# A nanobody against a DUF5329 protein

The target is a DUF5329 domain-containing protein from a Deltaproteobacteria bacterium. Its site combines one face of a helix, a neighbouring strand region and a loop.

Target sequence: MKNLTIATFWLFLLFAASSSLYAESPAVEKQKIEALIKQVSDLKEAKFIRNGSTYEVSSALRLLHGKWDANAAEIKTARDFIDKIASVSGTSGKPYLIRFKDGREITSREYLLAELQKLEP

Starting nanobody (VHH): QVQLQESGGGLVQAGGSLTLSCAVSGLTGSIDAMGWFRQAPGKEREFVAAISWSGGSTYYTDSVKGRFTISRDNAKNTVFLQMNSLKPEDTAVYYCAADFFIPPELVGRSDEYDYWGQGTQVTVSS

Predicted structure:
């Protein structure tokens, strides 16, 4: 009885705090996006896969910066950047992939969401 | 949203010339690559020419080299395809395409371009 009531109270507090952090400041969200881009730039041994074609990380960054600049008004949060800029090809709808040095591939979306979680307490 | 509009297509006799234009509108920010592709009846779409805004580099498929020239107007977000010495085999629907960045070795691949025009018909009579 007591433990269930306490857990419910904590869940409400955590939810409210999380919601507040996501909408705090445009400058904070931009800093998060820049941190995500830096994480990608630090993947020197990785490749970026667009529509089955292999891109060097530097080429992928030029692509992502161009997409972000062209759509800046629509990008309010780091999650917007991941979802609207860095996740899928505009032509095919196919997910962007990151291929690591060991050959493992994950979607760019999956990678960036994991990195974003590290930036948000 | 980025929109592309081709113009300048039409009917021309073999040996003649046409100039195609592609105007880019909307949120055009960092469009750096533009290209022309064409599709003849019953054939697959093929690469014709591409240009990069940042590098000033131009690229052509072999069958049009020396006859076609791609260029740009920096005062307008417009790319041109000057087509000289036209042949009946140049008859096709010509499509303009654009993207934010494409490595040079991939500019001939149509699935690397996120934005496309509706096409303009070029017909070369013999």
């Amino acid at each position: 009885m007591k433990n269930l009531t306490i857990a419910t109270f904590w869940l409400f507090l955590l939810f409210a705090a999380s919601s507040s952090l996501y909408a705090e400041s445009p400058a904070v969200e931009k800093q998060k996006i820049e941190a995500l881009i830096k994480q990608v730039s630090d993947l020197k041994e990785a490749k970026f896969i667009r529509n089955g074609s292999t891109y060097e990380v530097s080429s992928a960054l030029r692509l992502l910066h161009g997409k972000w600049d062209a759509n800046a008004a629509e990008i309010k949060t780091a999650r917007d950047f991941i979802d609207k800029i860095a996740s899928v090809s505009g032509t095919s709808g196919k997910p962007y992939l990151i291929r690591f040095k060991d050959g493992r591939e994950i979607t760019s979306r999956e990678y960036l969401l994991a990195e974003l979680q590290k930036l948000e307490p | 949203q980025v929109q592309l509009q081709e113009s300048g297509g039409g009917l021309v006799q073999a040996g003649g010339s046409l100039t195609l234009s592609c105007a880019v509108s909307g949120l055009t920010g960092s469009i750096d690559a533009m290209g022309w592709f064409r599709q003849a009846p019953g054939k697959e779409r093929e690469f014709v020419a591409a240009i990069s805004w940042s590098g000033g580099s131009t690229y052509y498929t072999d069958s049009v080299k020396g006859r076609f020239t791609i260029s740009r107007d920096n005062a307008k977000n417009t790319v041109f395809l000057q087509m000289n010495s036209l042949k009946p085999e140049d008859t096709a629907v010509y499509y303009c395409a654009a993207d934010f960045f494409i490595p040079p070795e991939l500019v001939g691949r149509s699935d690397e371009y996120d934005y496309w025009g509706q096409g303009t018909q070029v017909t070369v009579s013999s």

On the target, the helical face spans Ser59 to Ala70, the strand region Arg50 to Tyr55, and the loop Ser89 to Thr91. Numbering is sequential along each chain, with no antibody scheme. Every structure and binding outcome here is computed, and none comes from measurement. Each variant is made from and compared with the reference, the best design so far.

## The helical face

With A33T and F101Y, the modelled interface improves, and this variant becomes the reference. In CDR3, Phe101 rests against target Ser59 and Arg62; tyrosine also reaches Leu63 and hydrogen-bonds through its backbone to Arg50. CDR1 position 33 has no lasting contact either way, so Tyr101 is the likelier contributor, though neither replacement is tested alone.

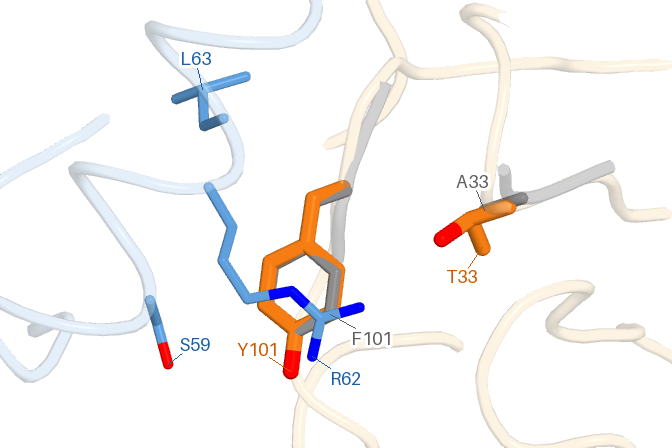
F101Y and A33T with target Ser59, Arg62 and Leu63, showing old side chains in gray, new ones in orange and the target in blue. Throughout, dashed lines are the polar contacts of just the one model drawn; the text counts only contacts that most of the models share.

Combining S54E, F100W, Y101L and D111Y sends computed binding sharply down. In the reference, binder Ser54 hydrogen-bonds to target Arg62, Phe100 lies across target Leu63, Gly66, Lys67 and Ala70, and the backbone of Asp111 bonds to target Asn51. The variant cannot be placed reliably, perhaps because both helix-facing aromatics change shape.

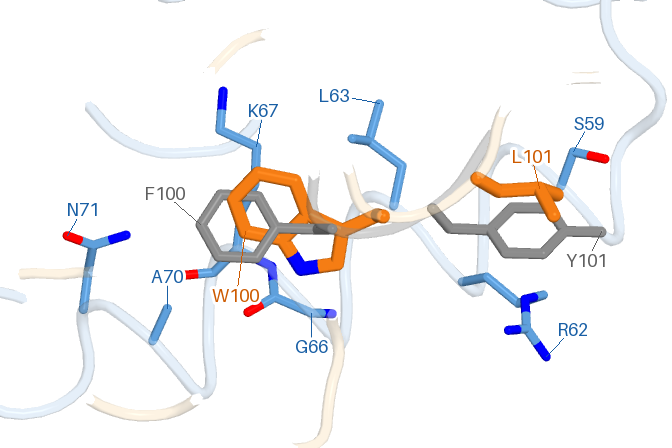
F100W and Y101L beside the target helix from Ser59 to Asn71.

S54D alone leaves computed binding about level and is not kept. This CDR2 position trades its hydrogen bond to target Arg62 for a salt bridge. Binder Asp32 already pairs with that arginine, so more negative charge may add little.

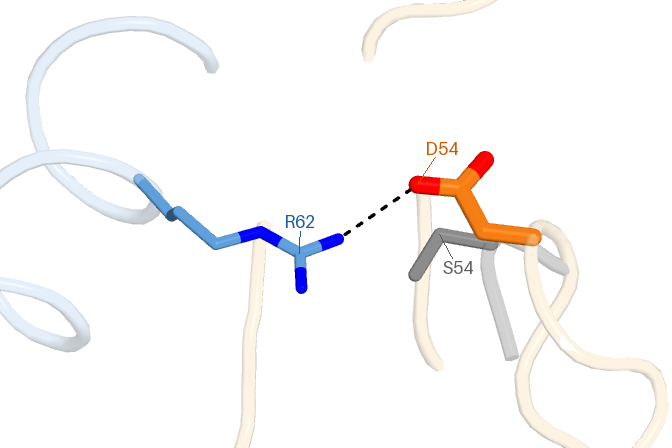
S54D next to target Arg62.

## The loop and strand region

The variant with S30L, Y101L, D114E and Y115V is expected to be a much weaker binder. Beforehand, binder Ser30 and Tyr115 only graze the target, whereas Asp114 forms a salt bridge with target Arg50 and hydrogen-bonds along the loop. No dependable pose emerges. The longer glutamate may misplace the charge, but the lost Tyr101 ring could also be responsible.

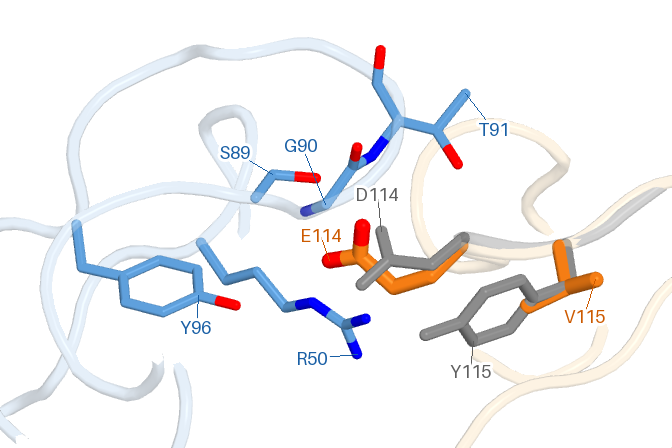
D114E and Y115V, laid onto the reference pose, with target Arg50, Ser89, Gly90 and Thr91.

Computed binding also goes far down with D99S, R109H, D111E and D114G. In the reference, binder Arg109 hydrogen-bonds to target Ser53, while Asp99 and Asp114 both pair with target Arg50. Removing those carboxylates plausibly leaves Arg50 uncompensated, though the variant's placement is too uncertain to confirm this.

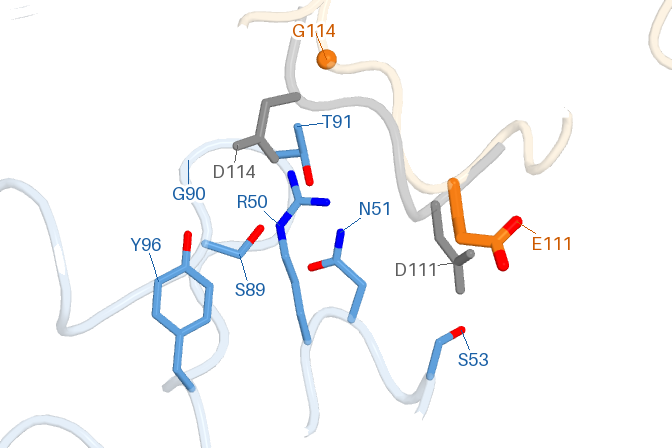
D114G and D111E with target Arg50, Asn51, Ser53 and Ser89 to Thr91.

The E112L variant is predicted to bind more tightly and becomes the reference. Binder Glu112 hydrogen-bonds to target Ser53 and Tyr55. Leucine gives up those bonds but packs against Arg50 and Ser53, keeping its backbone bond to Arg50. Elsewhere, the backbone of binder Tyr101 gains a bond to target Tyr55, and Phe100 loses touch with target Leu63. An uncharged side chain may be easier to bury at 112.

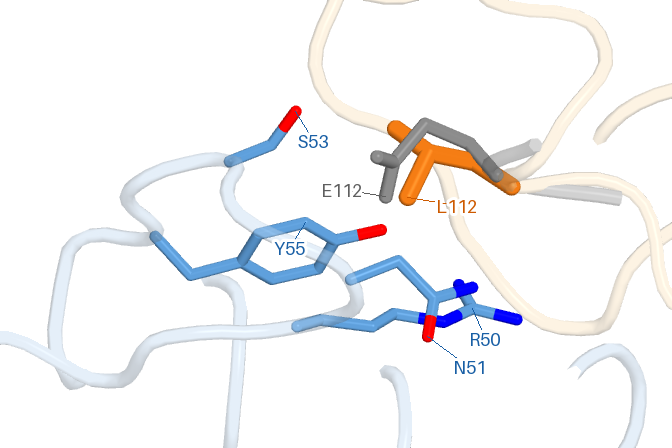
E112L among target Arg50, Asn51, Ser53 and Tyr55.

With Y113L, the modelled interface deteriorates. Either residue bonds to target Thr91 through its backbone, so direct contacts do not explain the result. Binder Leu112 stops packing against target Ser53, suggesting that the tyrosine helps shape CDR3.

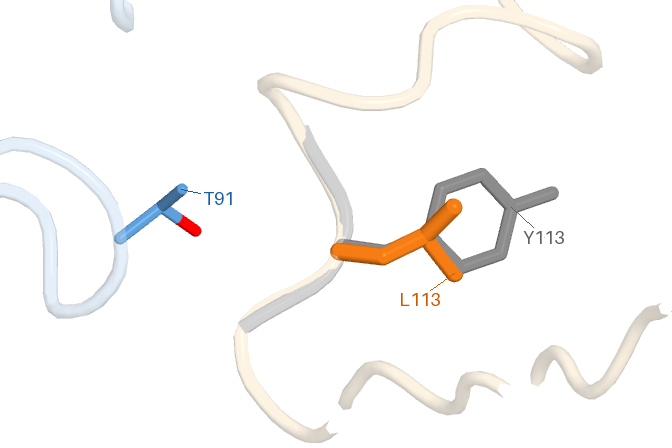
Y113L beside target Thr91.

Together, D32S, Y101E, R109L and D111S give a variant predicted to bind far more weakly. Its position on the target is unresolved. It lacks the carboxylate that pairs with target Arg62, the ring that covers the helix, and the arginine that bonds to target Asn51 and Ser53; any of these losses could matter.

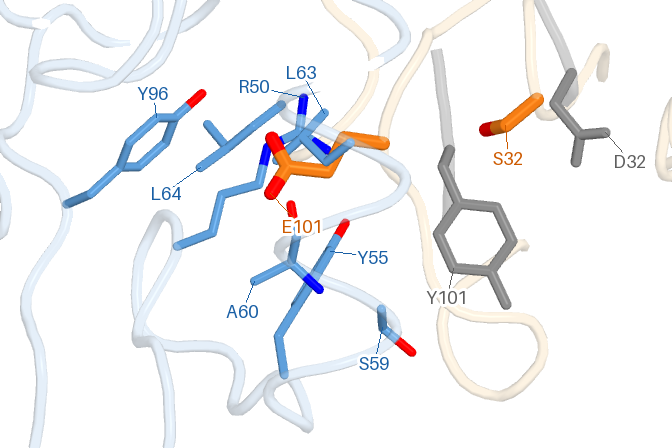
Y101E and D32S, superimposed on the reference pose, with target residues including Arg50, Tyr55, Ser59 and Leu63.

By itself, D111S leaves computed binding essentially unchanged, and the reference stands. The bond to target Asn51 uses the binder's backbone and survives, although binder Leu106 slips off target Ser53. This points to the other replacements as the source of the preceding decline.

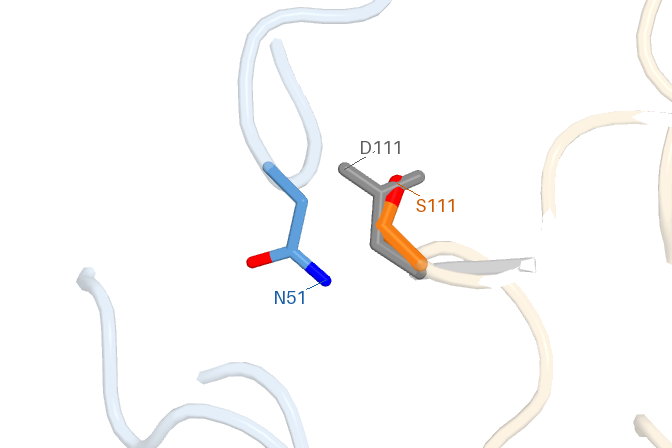
D111S next to target Asn51.

L112Y makes the modelled interface deteriorate greatly. Compared with leucine, tyrosine adds packing against target Asn51 and Tyr55 and hydrogen bonds to Arg50 and Ser53, but binder Tyr101 loses contact with target Leu63. The bulky ring may fit here at the expense of CDR3's seating on the helix.

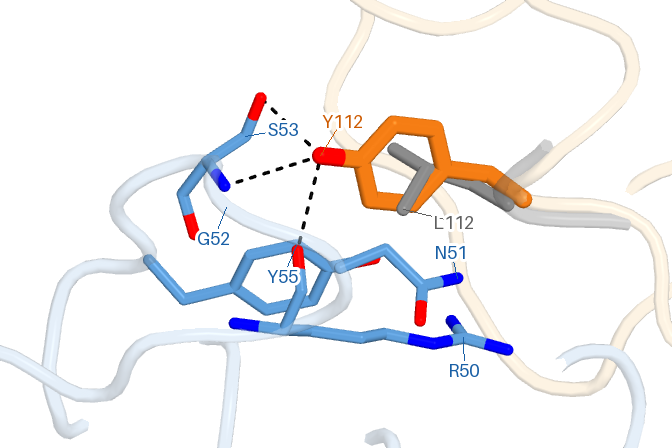
L112Y with target Arg50 to Ser53 and Tyr55.

Computed binding goes up with G55S, E105D, R109K and L112Q, and all four enter the reference. Binder positions 55 and 105 make no persistent contact before or after, and Lys109 merely brushes target Ser53, without arginine's hydrogen bonds. Gln112 exchanges leucine's packing for hydrogen bonds to target Ser53, Tyr55 and the Arg50 backbone. Binder Phe100 regains target Leu63, while Tyr101 loses its backbone bonds. Glutamine may supply glutamate's polar contacts without its charge, but its contribution is not isolated.

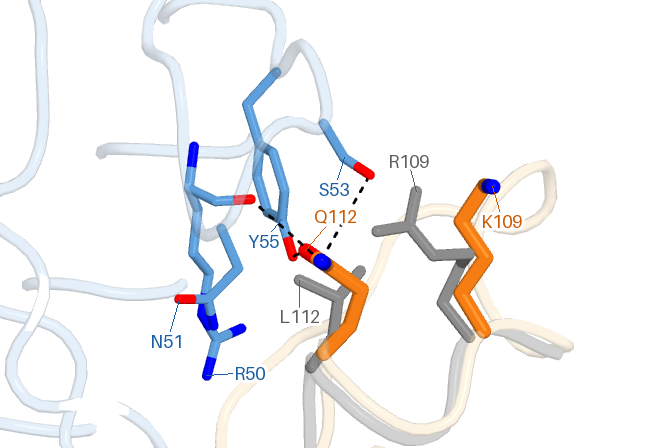
L112Q and R109K with target Arg50, Asn51, Ser53 and Tyr55.

## The helix and neighbouring Tyr55

L27I, F100Y, L106Y and Y113I yield what is expected to be a far weaker binder. Position 27 in CDR1 loses its packing against target Ala70, and binder Tyr100 gains a hydrogen bond to target Asn71 but leaves Leu63. Binder Tyr106 keeps leucine's packing and adds a bond to the backbone of target Thr54, while Ile113 retains the backbone bond to target Thr91. The new polar contacts apparently do not offset the lost packing, and removing Tyr113 may again be costly.

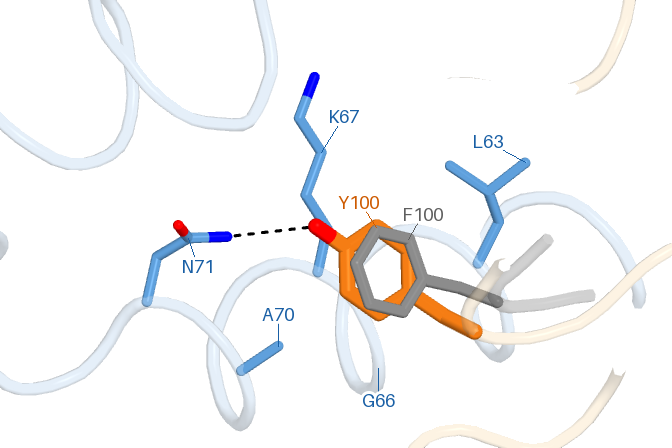
F100Y against target Leu63, Gly66, Lys67, Ala70 and Asn71.

The L106I variant is predicted to bind about as tightly as the reference and is not carried forward. Leucine touches target Ser53 and Tyr55, isoleucine only Tyr55. Nonpolar contact with that ring may be all this position needs.

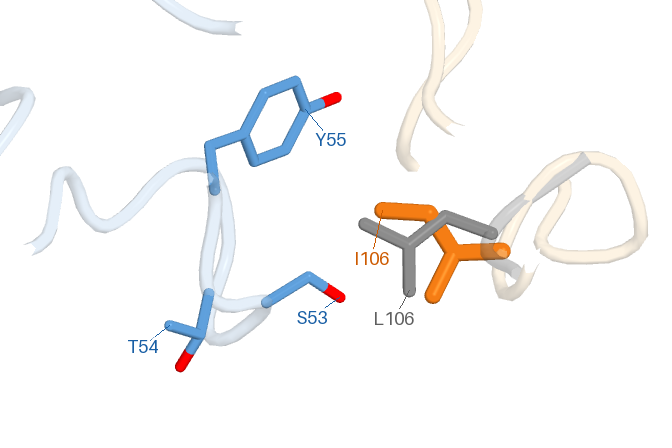
L106I beside target Ser53, Thr54 and Tyr55.

With Y101N, computed binding goes steeply down. Asparagine hydrogen-bonds to target Arg62 and the Ser59 backbone, but packs only against Arg62, where tyrosine also covers Ser59 and Leu63. A small amide seems a poor substitute for a broad aromatic surface.

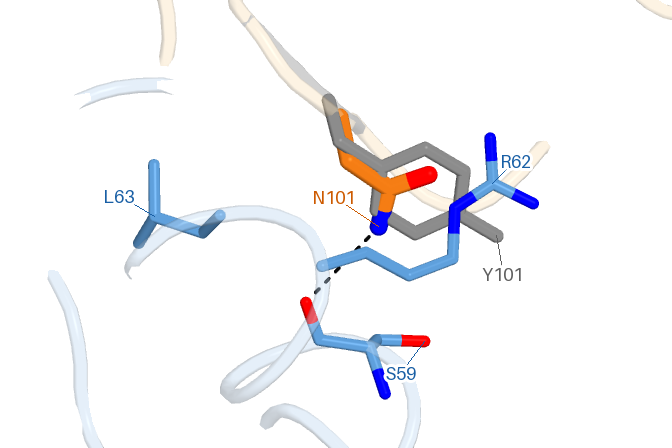
Y101N with target Ser59, Arg62 and Leu63.

The modelled interface is next altered by I31P, Y101F, P103D and Q112E, and it deteriorates markedly. Binder Phe101 and Phe100 both end up out of contact with target Leu63, and Glu112 lacks glutamine's bonds to target Ser53 and the Arg50 backbone. Binder Asp103 stays against target Tyr55 and adds a bond to Ser59, while position 31 has no stable contact either way. Added negative charge, lost packing or proline's effects on loop shape could each contribute.

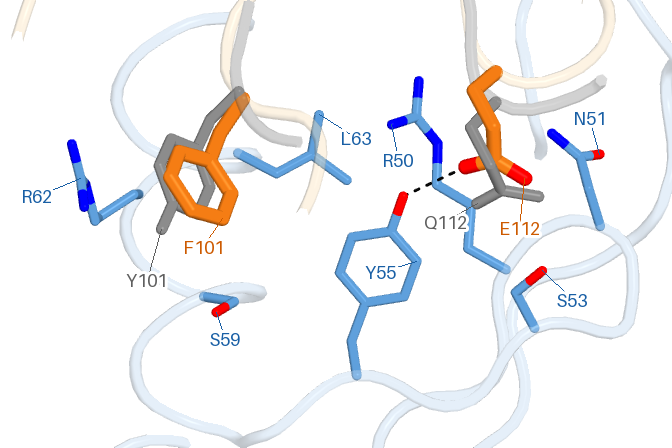
Y101F and Q112E with target residues including Arg50, Ser53, Tyr55, Arg62 and Leu63.

The Y101R variant is predicted to bind much more weakly. Arginine loses tyrosine's packing against target Ser59 and Leu63 and brings a positive charge close to Arg62. Repulsion and poorer coverage probably outweigh a new hydrogen bond between binder Ser30 and target Asp69.

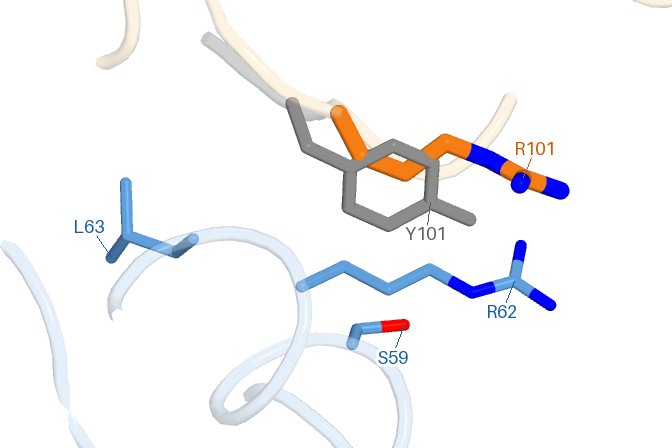
Y101R with target Ser59, Arg62 and Leu63.

## The whole interface

The best design carries A33T, G55S, F101Y, E105D, R109K and E112Q, and is expected to be a much stronger binder than the starting nanobody.

Final sequence: QVQLQESGGGLVQAGGSLTLSCAVSGLTGSIDTMGWFRQAPGKEREFVAAISWSSGSTYYTDSVKGRFTISRDNAKNTVFLQMNSLKPEDTAVYYCAADFYIPPDLVGKSDQYDYWGQGTQVTVSS

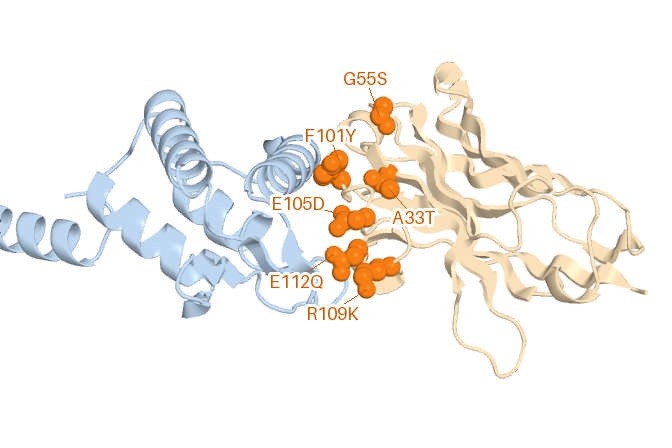
The final complex, with the target pale blue, the binder pale orange and side chains that differ from the start as orange spheres.

On the helix, the predictions favor aromatic binder residues, Phe100 and Tyr101, reaching target Leu63, with Leu27 against target Ala70. They favor keeping acidic partners for the target's arginines: Asp32 for Arg62, and Asp99 and Asp114 for Arg50, with Asp114 also holding the loop. Of these binder positions, only 101 is changed in isolation.

At the strand region, they favor a medium-sized, uncharged residue at binder position 112, glutamine or leucine, followed by Tyr113. Binder positions 54, 106 and 111 tolerate aspartate, isoleucine and serine, respectively. The predictions argue against a small polar or positively charged residue at 101, a bulky ring at 112, and trading helix packing for extra hydrogen bonds.